# Antibody Fv substitutions against ThiS

The target was the thiamine biosynthesis protein ThiS from Eubacteriales: MIKVNGEIINGYEGKTLNEFLCNEGYEITRIAVELNGAIARKKDYQSIILKENDTLEVVTFVGGG

The starting Fv, numbered sequentially along its heavy (HC) and light (LC) chains, was: VH: EVQLVQSGAEVKKPGSSVKVSCKASGYSFLISAIHWVRQAPGQGLEWIGEIIPVDDSTKYNQKFKDRATLTVDKSTSTAYMELSSLRSEDTAVYYCARYYDPGDKKALDVWGQGTLVTVSS VL: DIQMTQSPSSVSASVGDRVTITCKASQSIGDDLAWYQQKPGKSPKLLIYKGGNLESGVPSRFSDSGSGTDFTLTISSLQPEDFATYFCQQAYSLPFTFGGGTKVEIK

Folding the sequences together gives this model.
């Protein structure tokens, strides 16, 4: 399992961060991500492999205007 | 403790510019946004714009698009708002505020103390 | 832009009174509404965010009801520290827009 914004999520160990974000419906251009307390750069989303007990903070921004 | 501390009051002449600073502490500056909101004396609140420090992206209220500039200095965790071509109706208290939405919050949860900008001849 | 119409503009009340403030959006905003309290000379303080959720440290006498276009802030039993101006704000789209405010003052 991984923890995302304080909630336990199953099924993403071994998947890329990009796969998780896309499958969960995030708008990549309007988010910021911390993995285990460190900023995950957008260029690294496709290479970061999620592991058991990873902690993600995914923040979204209003997409208007 | 999460804090936003703004620069001090300013008195400006019409046609000049003002730059207000907003120093953030006690949280991860890069994973949030800074919004700017003003309040004219005895009036309501008016949104100016946002800046997202991680990528410097900005959005502006169309009313201010040609006069407002939002920037950040990541090394000092400081946001700036510059307003040019000042008029008397720009006299207001200017606030910075944090937008931090890890899901379903959608609010400005921490506000700076405000910076009074007075525009008079 | 989404217009936020707040009423009343002021209310005169006594400690212990139930106070109700309404906020109407010019289009549906779902439940993307926040309420702020502002005391004289101070910055706004978040009370309630999306879905009627209380910000940490906010007393349970504050509550929100509504969705879509019509929202109500209720203070169930007014306390001396509650005399302030209250603003609603839609967080549905940019630009963020605020109601005109409701001043709650002592009778």
């Amino acid at each position: 399992m991984i923890k995302v914004n304080g909630e336990i999520i199953n099924g993403y160990e071994g998947k890329t961060l990009n796969e998780f974000l896309c499958n969960e419906g995030y708008e990549i251009t309007r988010i910021a991500v911390e993995l285990n307390g460190a900023i995950a750069r957008k260029k690294d989303y496709q290479s970061i492999i999620l592991k058991e007990n990873d902690t993600l903070e995914v923040v979204t921004f209003v997409g208007g205007g | 403790e999460v804090q936003l501390v703004q620069s001090g009051a300013e008195v400006k002449k019409p046609g000049s510019s003002v730059k207000v600073s907003c120093k953030a502490s006690g949280y991860s500056f890069l994973i949030s946004a800074i919004h700017w909101v003003r309040q004219a004396p005895g009036q309501g609140l008016e949104w100016i714009g946002e800046i997202i420090p991680v990528d410097d992206s900005t959005k502006y209220n169309q009313k201010f698009k040609d006069r407002a500039t939002l920037t950040v200095d990541k090394s000092t965790s400081t946001a700036y708002m510059e307003l040019s071509s000042l008029r008397s109706e720009d006299t207001a208290v200017y606030y910075c505020a944090r937008y931090y939405d890890p899901g379903d919050k959608k609010a400005l949860d921490v506000w700076g103390q405000g910076t009074l900008v007075t525009v008079s001849s | 832009d989404i217009q936020m119409t707040q009423s009343p503009s002021s209310v005169s009340a006594s400690v212990g009174d139930r106070v109700t403030i309404t906020c109407k959006a010019s289009q549906s905003i779902g439940d993307d509404l926040a309420w702020y309290q502002q005391k004289p000379g101070k910055s706004p303080k978040l009370l309630i965010y999306k879905g009627g959720n209380l910000e940490s440290g906010v007393p349970s006498r504050f509550s929100d009801s509504g969705s879509g276009t019509d929202f109500t802030l209720t203070i169930s039993s007014l306390q001396p520290e509650d005399f302030a101006t209250y603003f609603c704000q839609q967080a549905y789209s940019l630009p963020f827009t605020f109601g005109g405010g409701t001043k709650v003052e002592i009778k």

Every structure and binding effect here was computed rather than measured, so take each as a prediction.

## HC Y100F/LC F96W

The HC Y100F/LC F96W variant was predicted to bind the target worse than the starting design, our incumbent. HC Y100 had rested against target V59, and LC F96 against target V62. One substitution removed a hydroxyl and the other enlarged a ring. Either could have been responsible, and the mutant could not be placed reliably enough to tell which.

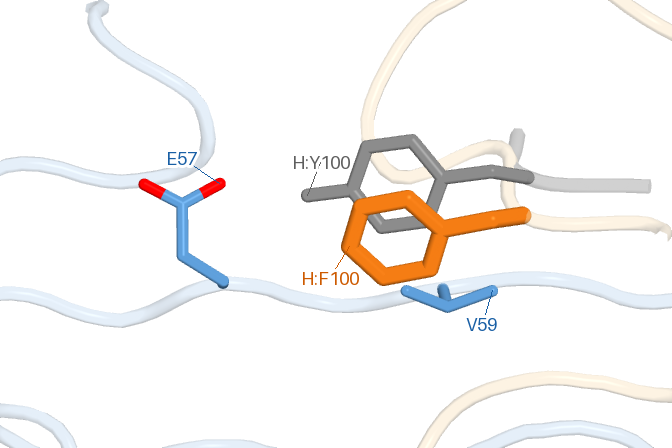
HC Y100F is shown near target E57 and V59, with the old side chain gray, the new one orange and target residues blue. These views use one predicted model apiece and draw its polar contacts as dashes; the text follows the consensus of the predictions, so the two can differ.

## HC Y99L

In the HC Y99L variant, predicted recognition of the target was far poorer. This CDR-H3 tyrosine had packed against target F61 and V62, and without it no dependable pose emerged. Leucine kept the hydrophobic character, so I would infer that the site needed something more, perhaps the reach and flat face of a ring.

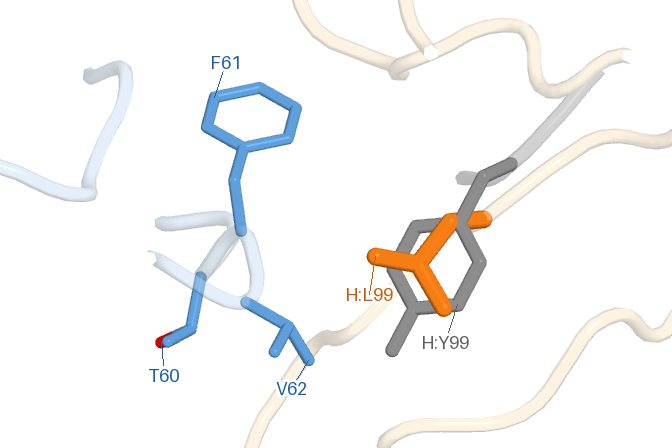
HC Y99L is shown beside target T60, F61 and V62.

## HC E50Y/LC Y92F

Given HC E50Y/LC Y92F, the binder was expected to bind far worse. HC E50, in CDR-H2, had formed a salt bridge with target R30, while LC Y92, in CDR-L3, only grazed target V62. Losing the negative charge opposite an arginine seemed the likelier cause, but the substitutions came together and the new contacts were uncertain.

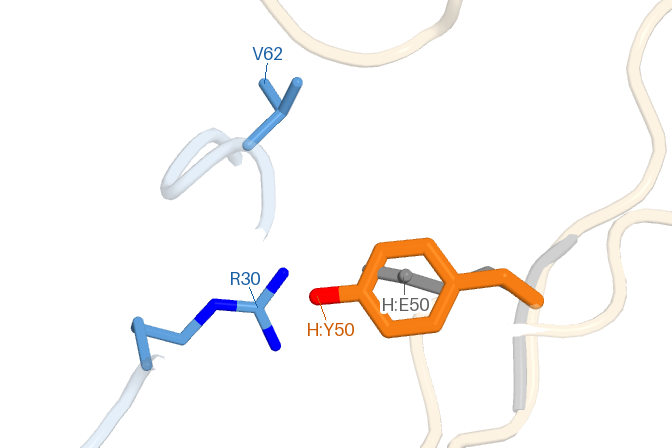
HC E50Y is overlaid on the incumbent's pose, near target R30 and V62.

## HC A33Y

The HC A33Y variant was computed to bind the target far worse. In CDR-H1, the alanine's methyl group had sat directly against target F61. The mutant had no trustworthy pose, but a space that suited a methyl probably could not accept a whole phenol ring.

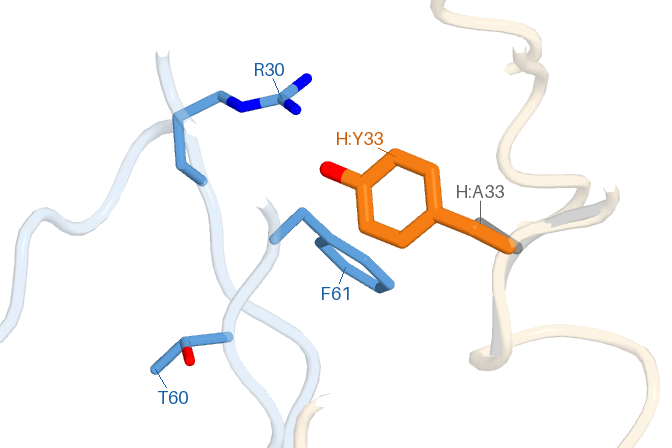
HC A33Y is laid onto the incumbent's pose, with target R30, T60 and F61.

## HC E50N/G103L

In the HC E50N/G103L variant, modelled recognition was much poorer, and the complex was ill defined. Neutral asparagine could not reproduce the salt bridge from HC E50 to target R30. Leucine, meanwhile, replaced a CDR-H3 glycine that just brushed target N5, and may have restricted the loop's backbone. The two effects could not be separated.

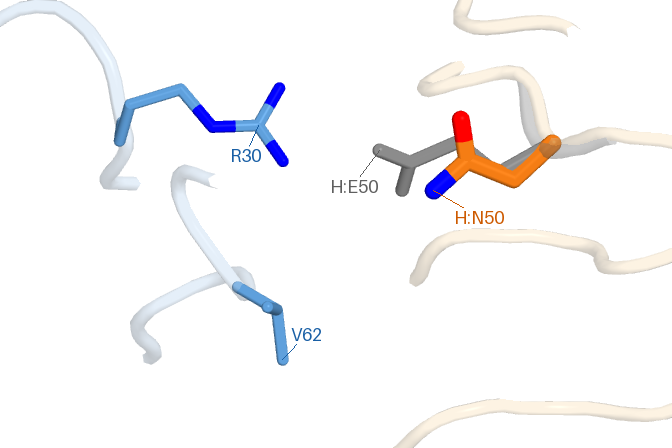
HC E50N is superimposed on the incumbent's pose, beside target R30 and V62.

## HC Y99T

With HC Y99T, the binder was expected to bind far worse, and it found no convincing position on the target. Threonine, short and branched near the backbone, presumably could not cover target F61 and V62 as the tyrosine had. That reading fitted the leucine result too.

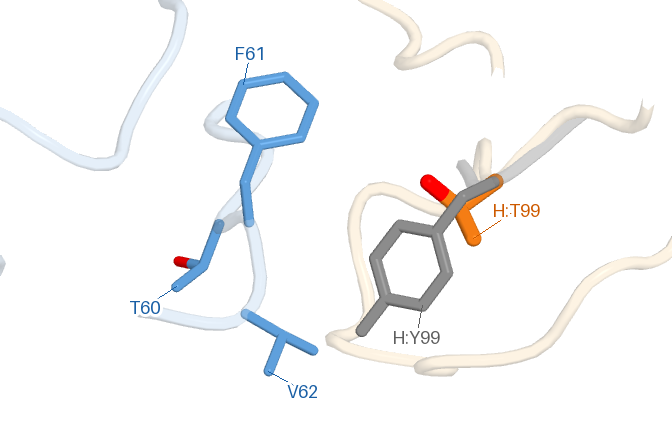
HC Y99T appears with target T60, F61 and V62.

## HC Y100A

The HC Y100A variant was predicted to bind the target much worse. Alanine removed the CDR-H3 ring that had lain against target V59, and no reliable pose remained. Because this substitution came alone, it suggested that the large side chain mattered, whether by covering the target's strand or by supporting its own loop.

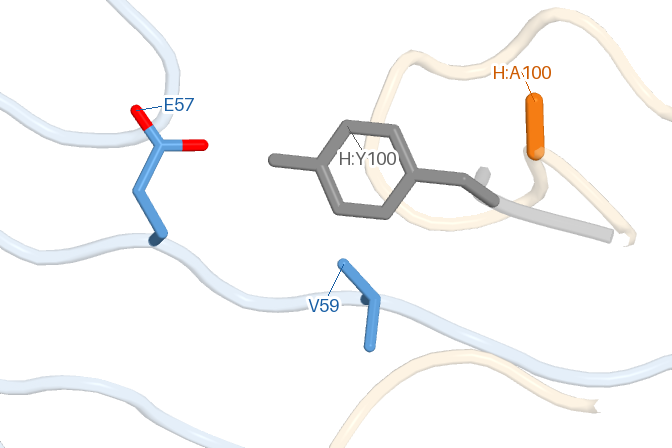
HC Y100A is overlaid on the incumbent's pose, near target E57 and V59.

## HC L30I/D101K

In the HC L30I/D101K variant, computed recognition was far poorer. HC L30 had leaned on target I39, and HC D101 had made a backbone-to-backbone hydrogen bond with target T60. The mutant's contacts could not be read with confidence. Lysine retained the backbone atoms, but reversing the charge may have disturbed CDR-H3, and the altered branching in CDR-H1 could also have contributed.

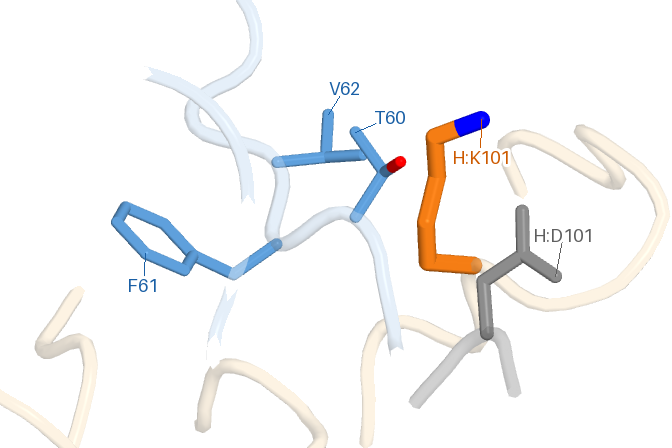
HC D101K is shown beside target T60, F61 and V62.

## HC S32A/LC A91N

Given HC S32A/LC A91N, the binder was expected to bind better, and this mutant became the incumbent. HC residue 32, in CDR-H1, only skimmed target F61 before and after, as LC residue 91, in CDR-L3, did target V62. The contacts therefore did not explain the gain, and neither substitution could claim it alone.

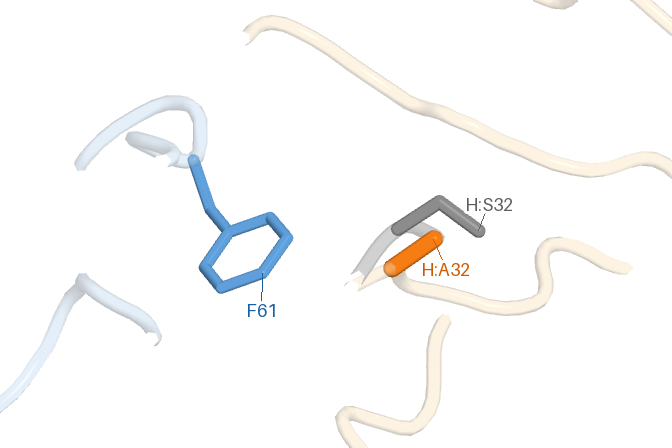
HC S32A is shown next to target F61.

## HC I52V/LC N91A

The HC I52V/LC N91A variant was predicted to bind the target better. In CDR-H2, valine kept the packing against target F61 with a slightly smaller side chain. LC residue 91 returned to alanine and had no lasting target contact. A more comfortable fit at target F61 was plausible, though not isolated. This mutant took over as incumbent, carrying HC S32A/I52V forward.

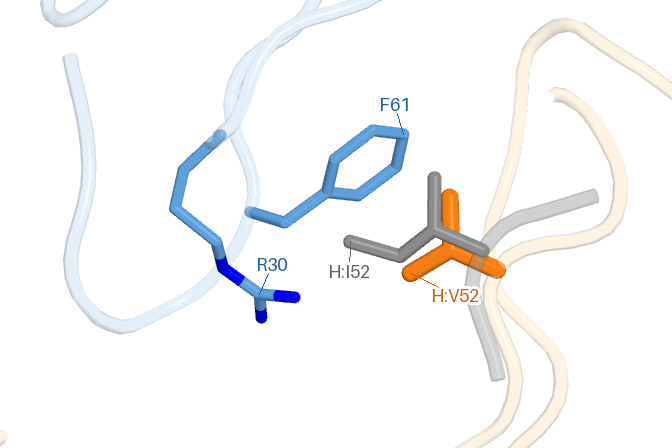
HC I52V appears with target R30 and F61.

## HC D101L

In the HC D101L variant, predicted recognition was far poorer. In the incumbent, the aspartate had held target T60 through both the backbone pairing and further hydrogen bonding. Leucine offered no polar side chain, and the mutant gave no credible pose. As with lysine earlier, I would suspect the loss of a small polar group that helped position CDR-H3 against the strand.

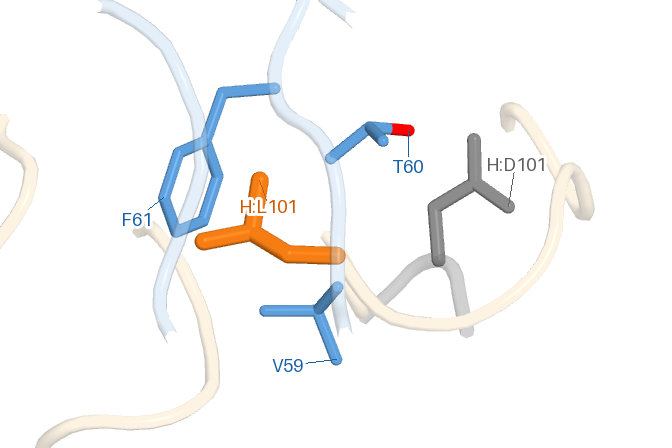
HC D101L is laid onto the incumbent's pose, with target V59, T60 and F61.

## HC V52I/P102D

With HC V52I/P102D, the binder was expected to bind much worse, and its placement became uncertain. HC V52 had packed against target F61, while the backbone of HC P102 had hydrogen-bonded to target N5. Earlier incumbents had accommodated HC I52, so suspicion fell mainly on losing the proline, whose ring may have shaped CDR-H3. That substitution was not tested alone, however.

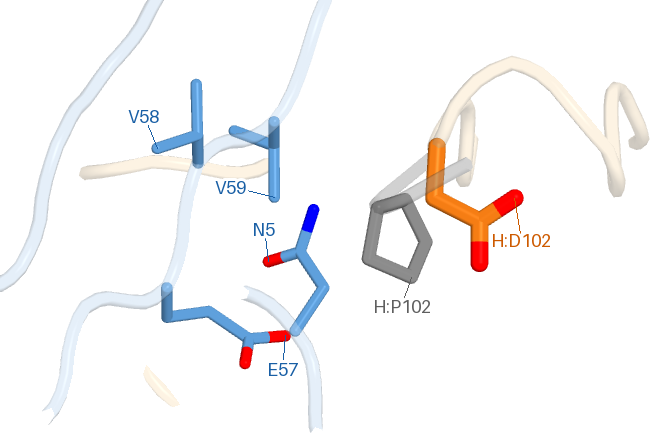
HC P102D is overlaid on the incumbent's pose, near target N5, E57, V58 and V59.

## HC A33Y/P102M

The HC A33Y/P102M variant was computed to bind the target far worse, with no dependable pose. It changed both the alanine against target F61 and the proline whose backbone bonded to target N5. HC A33Y alone had already caused a large predicted loss, so this mutant told us little about the methionine.

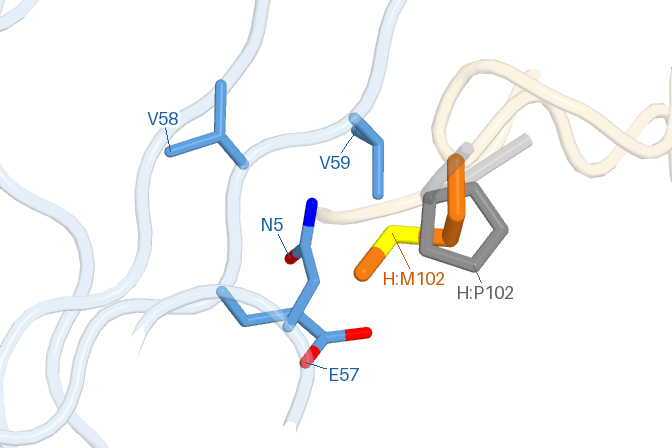
HC P102M is superimposed on the incumbent's pose, beside target N5, E57, V58 and V59.

## HC I31M

In the HC I31M variant, predicted recognition was far better. The CDR-H1 isoleucine had packed against target A32, V33, E34 and V59. Methionine kept those contacts and also reached target I39 and E57, suggesting that a longer, flexible, unbranched chain settled more fully across these strands. Elsewhere, HC V54 gained packing against target A32, and HC Y100 lost a hydrogen bond to target E57. The incumbent now carried HC I31M/S32A/I52V.

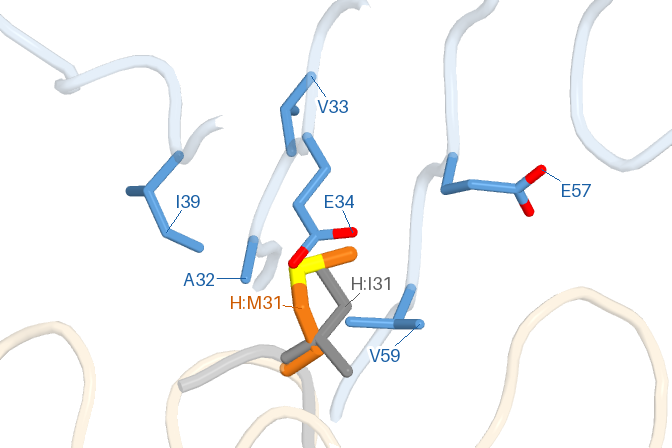
HC I31M is shown among target A32, V33, E34, I39, E57 and V59.

## HC A32I

Given HC A32I, the binder was expected to bind far worse. The alanine had made only glancing contact with target F61, and the mutant could not be positioned with confidence. Little contact did not necessarily mean spare room: a branched side chain may have crowded CDR-H1 and displaced its neighbours, HC M31 and HC A33.

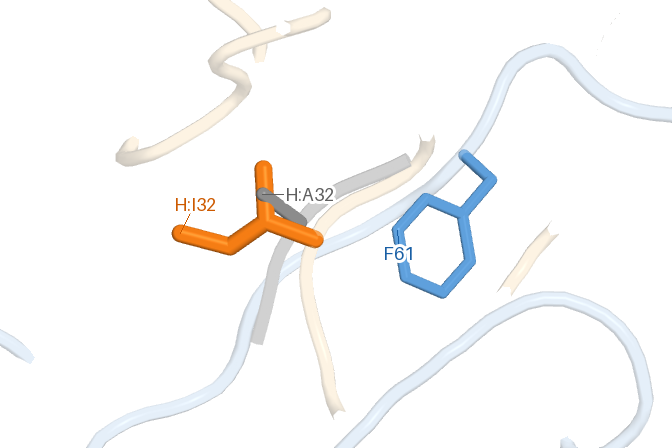
HC A32I is laid onto the incumbent's pose, next to target F61.

## HC Y99Q

The HC Y99Q variant was predicted to bind the target far worse. Glutamine offered length and hydrogen-bonding groups, but no aromatic face for target F61 and V62, and no clear pose emerged. Together with leucine and threonine, it pointed to the ring as the likely missing feature.

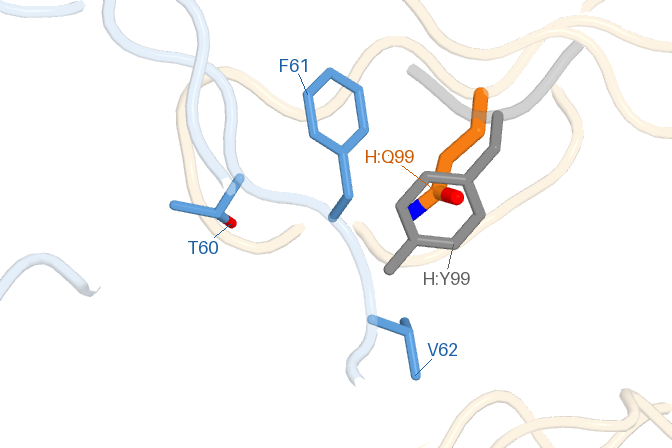
HC Y99Q is shown near target T60, F61 and V62.

## HC A32F

In the HC A32F variant, modelled recognition was much poorer. A phenyl ring might have seemed a good partner for target F61, which the alanine had only brushed, but the complex became unreliable. With serine and alanine accommodated, and isoleucine and phenylalanine both costly, a size limit was the simplest inference.

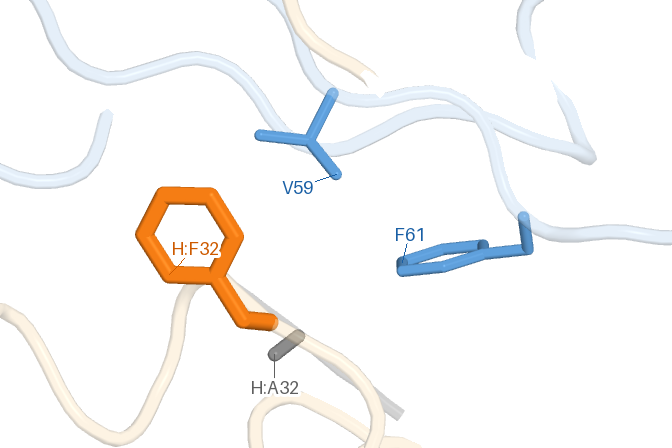
HC A32F appears beside target V59 and F61.

## HC I31M/S32A/I52V

The best design of the series carried HC I31M/S32A/I52V with the starting light chain, and was predicted to bind far better than the start, in a confidently modelled complex.

Its sequence was: VH: EVQLVQSGAEVKKPGSSVKVSCKASGYSFLMAAIHWVRQAPGQGLEWIGEIVPVDDSTKYNQKFKDRATLTVDKSTSTAYMELSSLRSEDTAVYYCARYYDPGDKKALDVWGQGTLVTVSS VL: DIQMTQSPSSVSASVGDRVTITCKASQSIGDDLAWYQQKPGKSPKLLIYKGGNLESGVPSRFSDSGSGTDFTLTISSLQPEDFATYFCQQAYSLPFTFGGGTKVEIK

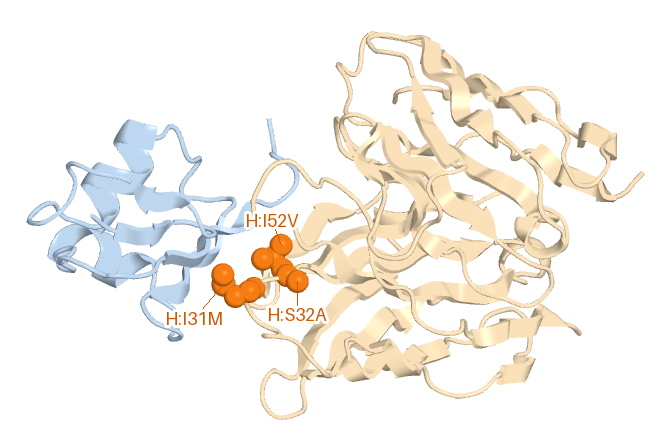
The whole final complex is shown with the target pale blue, the binder pale orange and the side chains of HC I31M/S32A/I52V as orange spheres.

So what did this target want from a binder? The predictions favored close hydrophobic packing around target F61 and V62. That meant an aromatic ring at HC Y99, a small HC A33 and an aliphatic HC V52, with LC L94 and LC F96 against target V62. Across the target's strands, they favored a long, flexible methionine at HC position 31 and a tyrosine at HC position 100, while HC L30 and HC V54 covered target I39 and A32, respectively.

Around that packing, the favored design kept the acidic HC E50 opposite target R30, and hydrogen bonds from HC S28 to target E34, from HC D101 to target T60, and from the HC P102 backbone to target N5. It also paired HC D55 with target K42 in a salt bridge, and set HC K59 against target R30 despite their like charges, though neither position was varied.

The predictions argued most directly against bulk at HC positions 32 and 33, removing the ring of HC Y99 or HC Y100, and leucine in place of HC D101. They also favored keeping HC E50 and HC P102, more tentatively, because those residues were only ever changed alongside another substitution.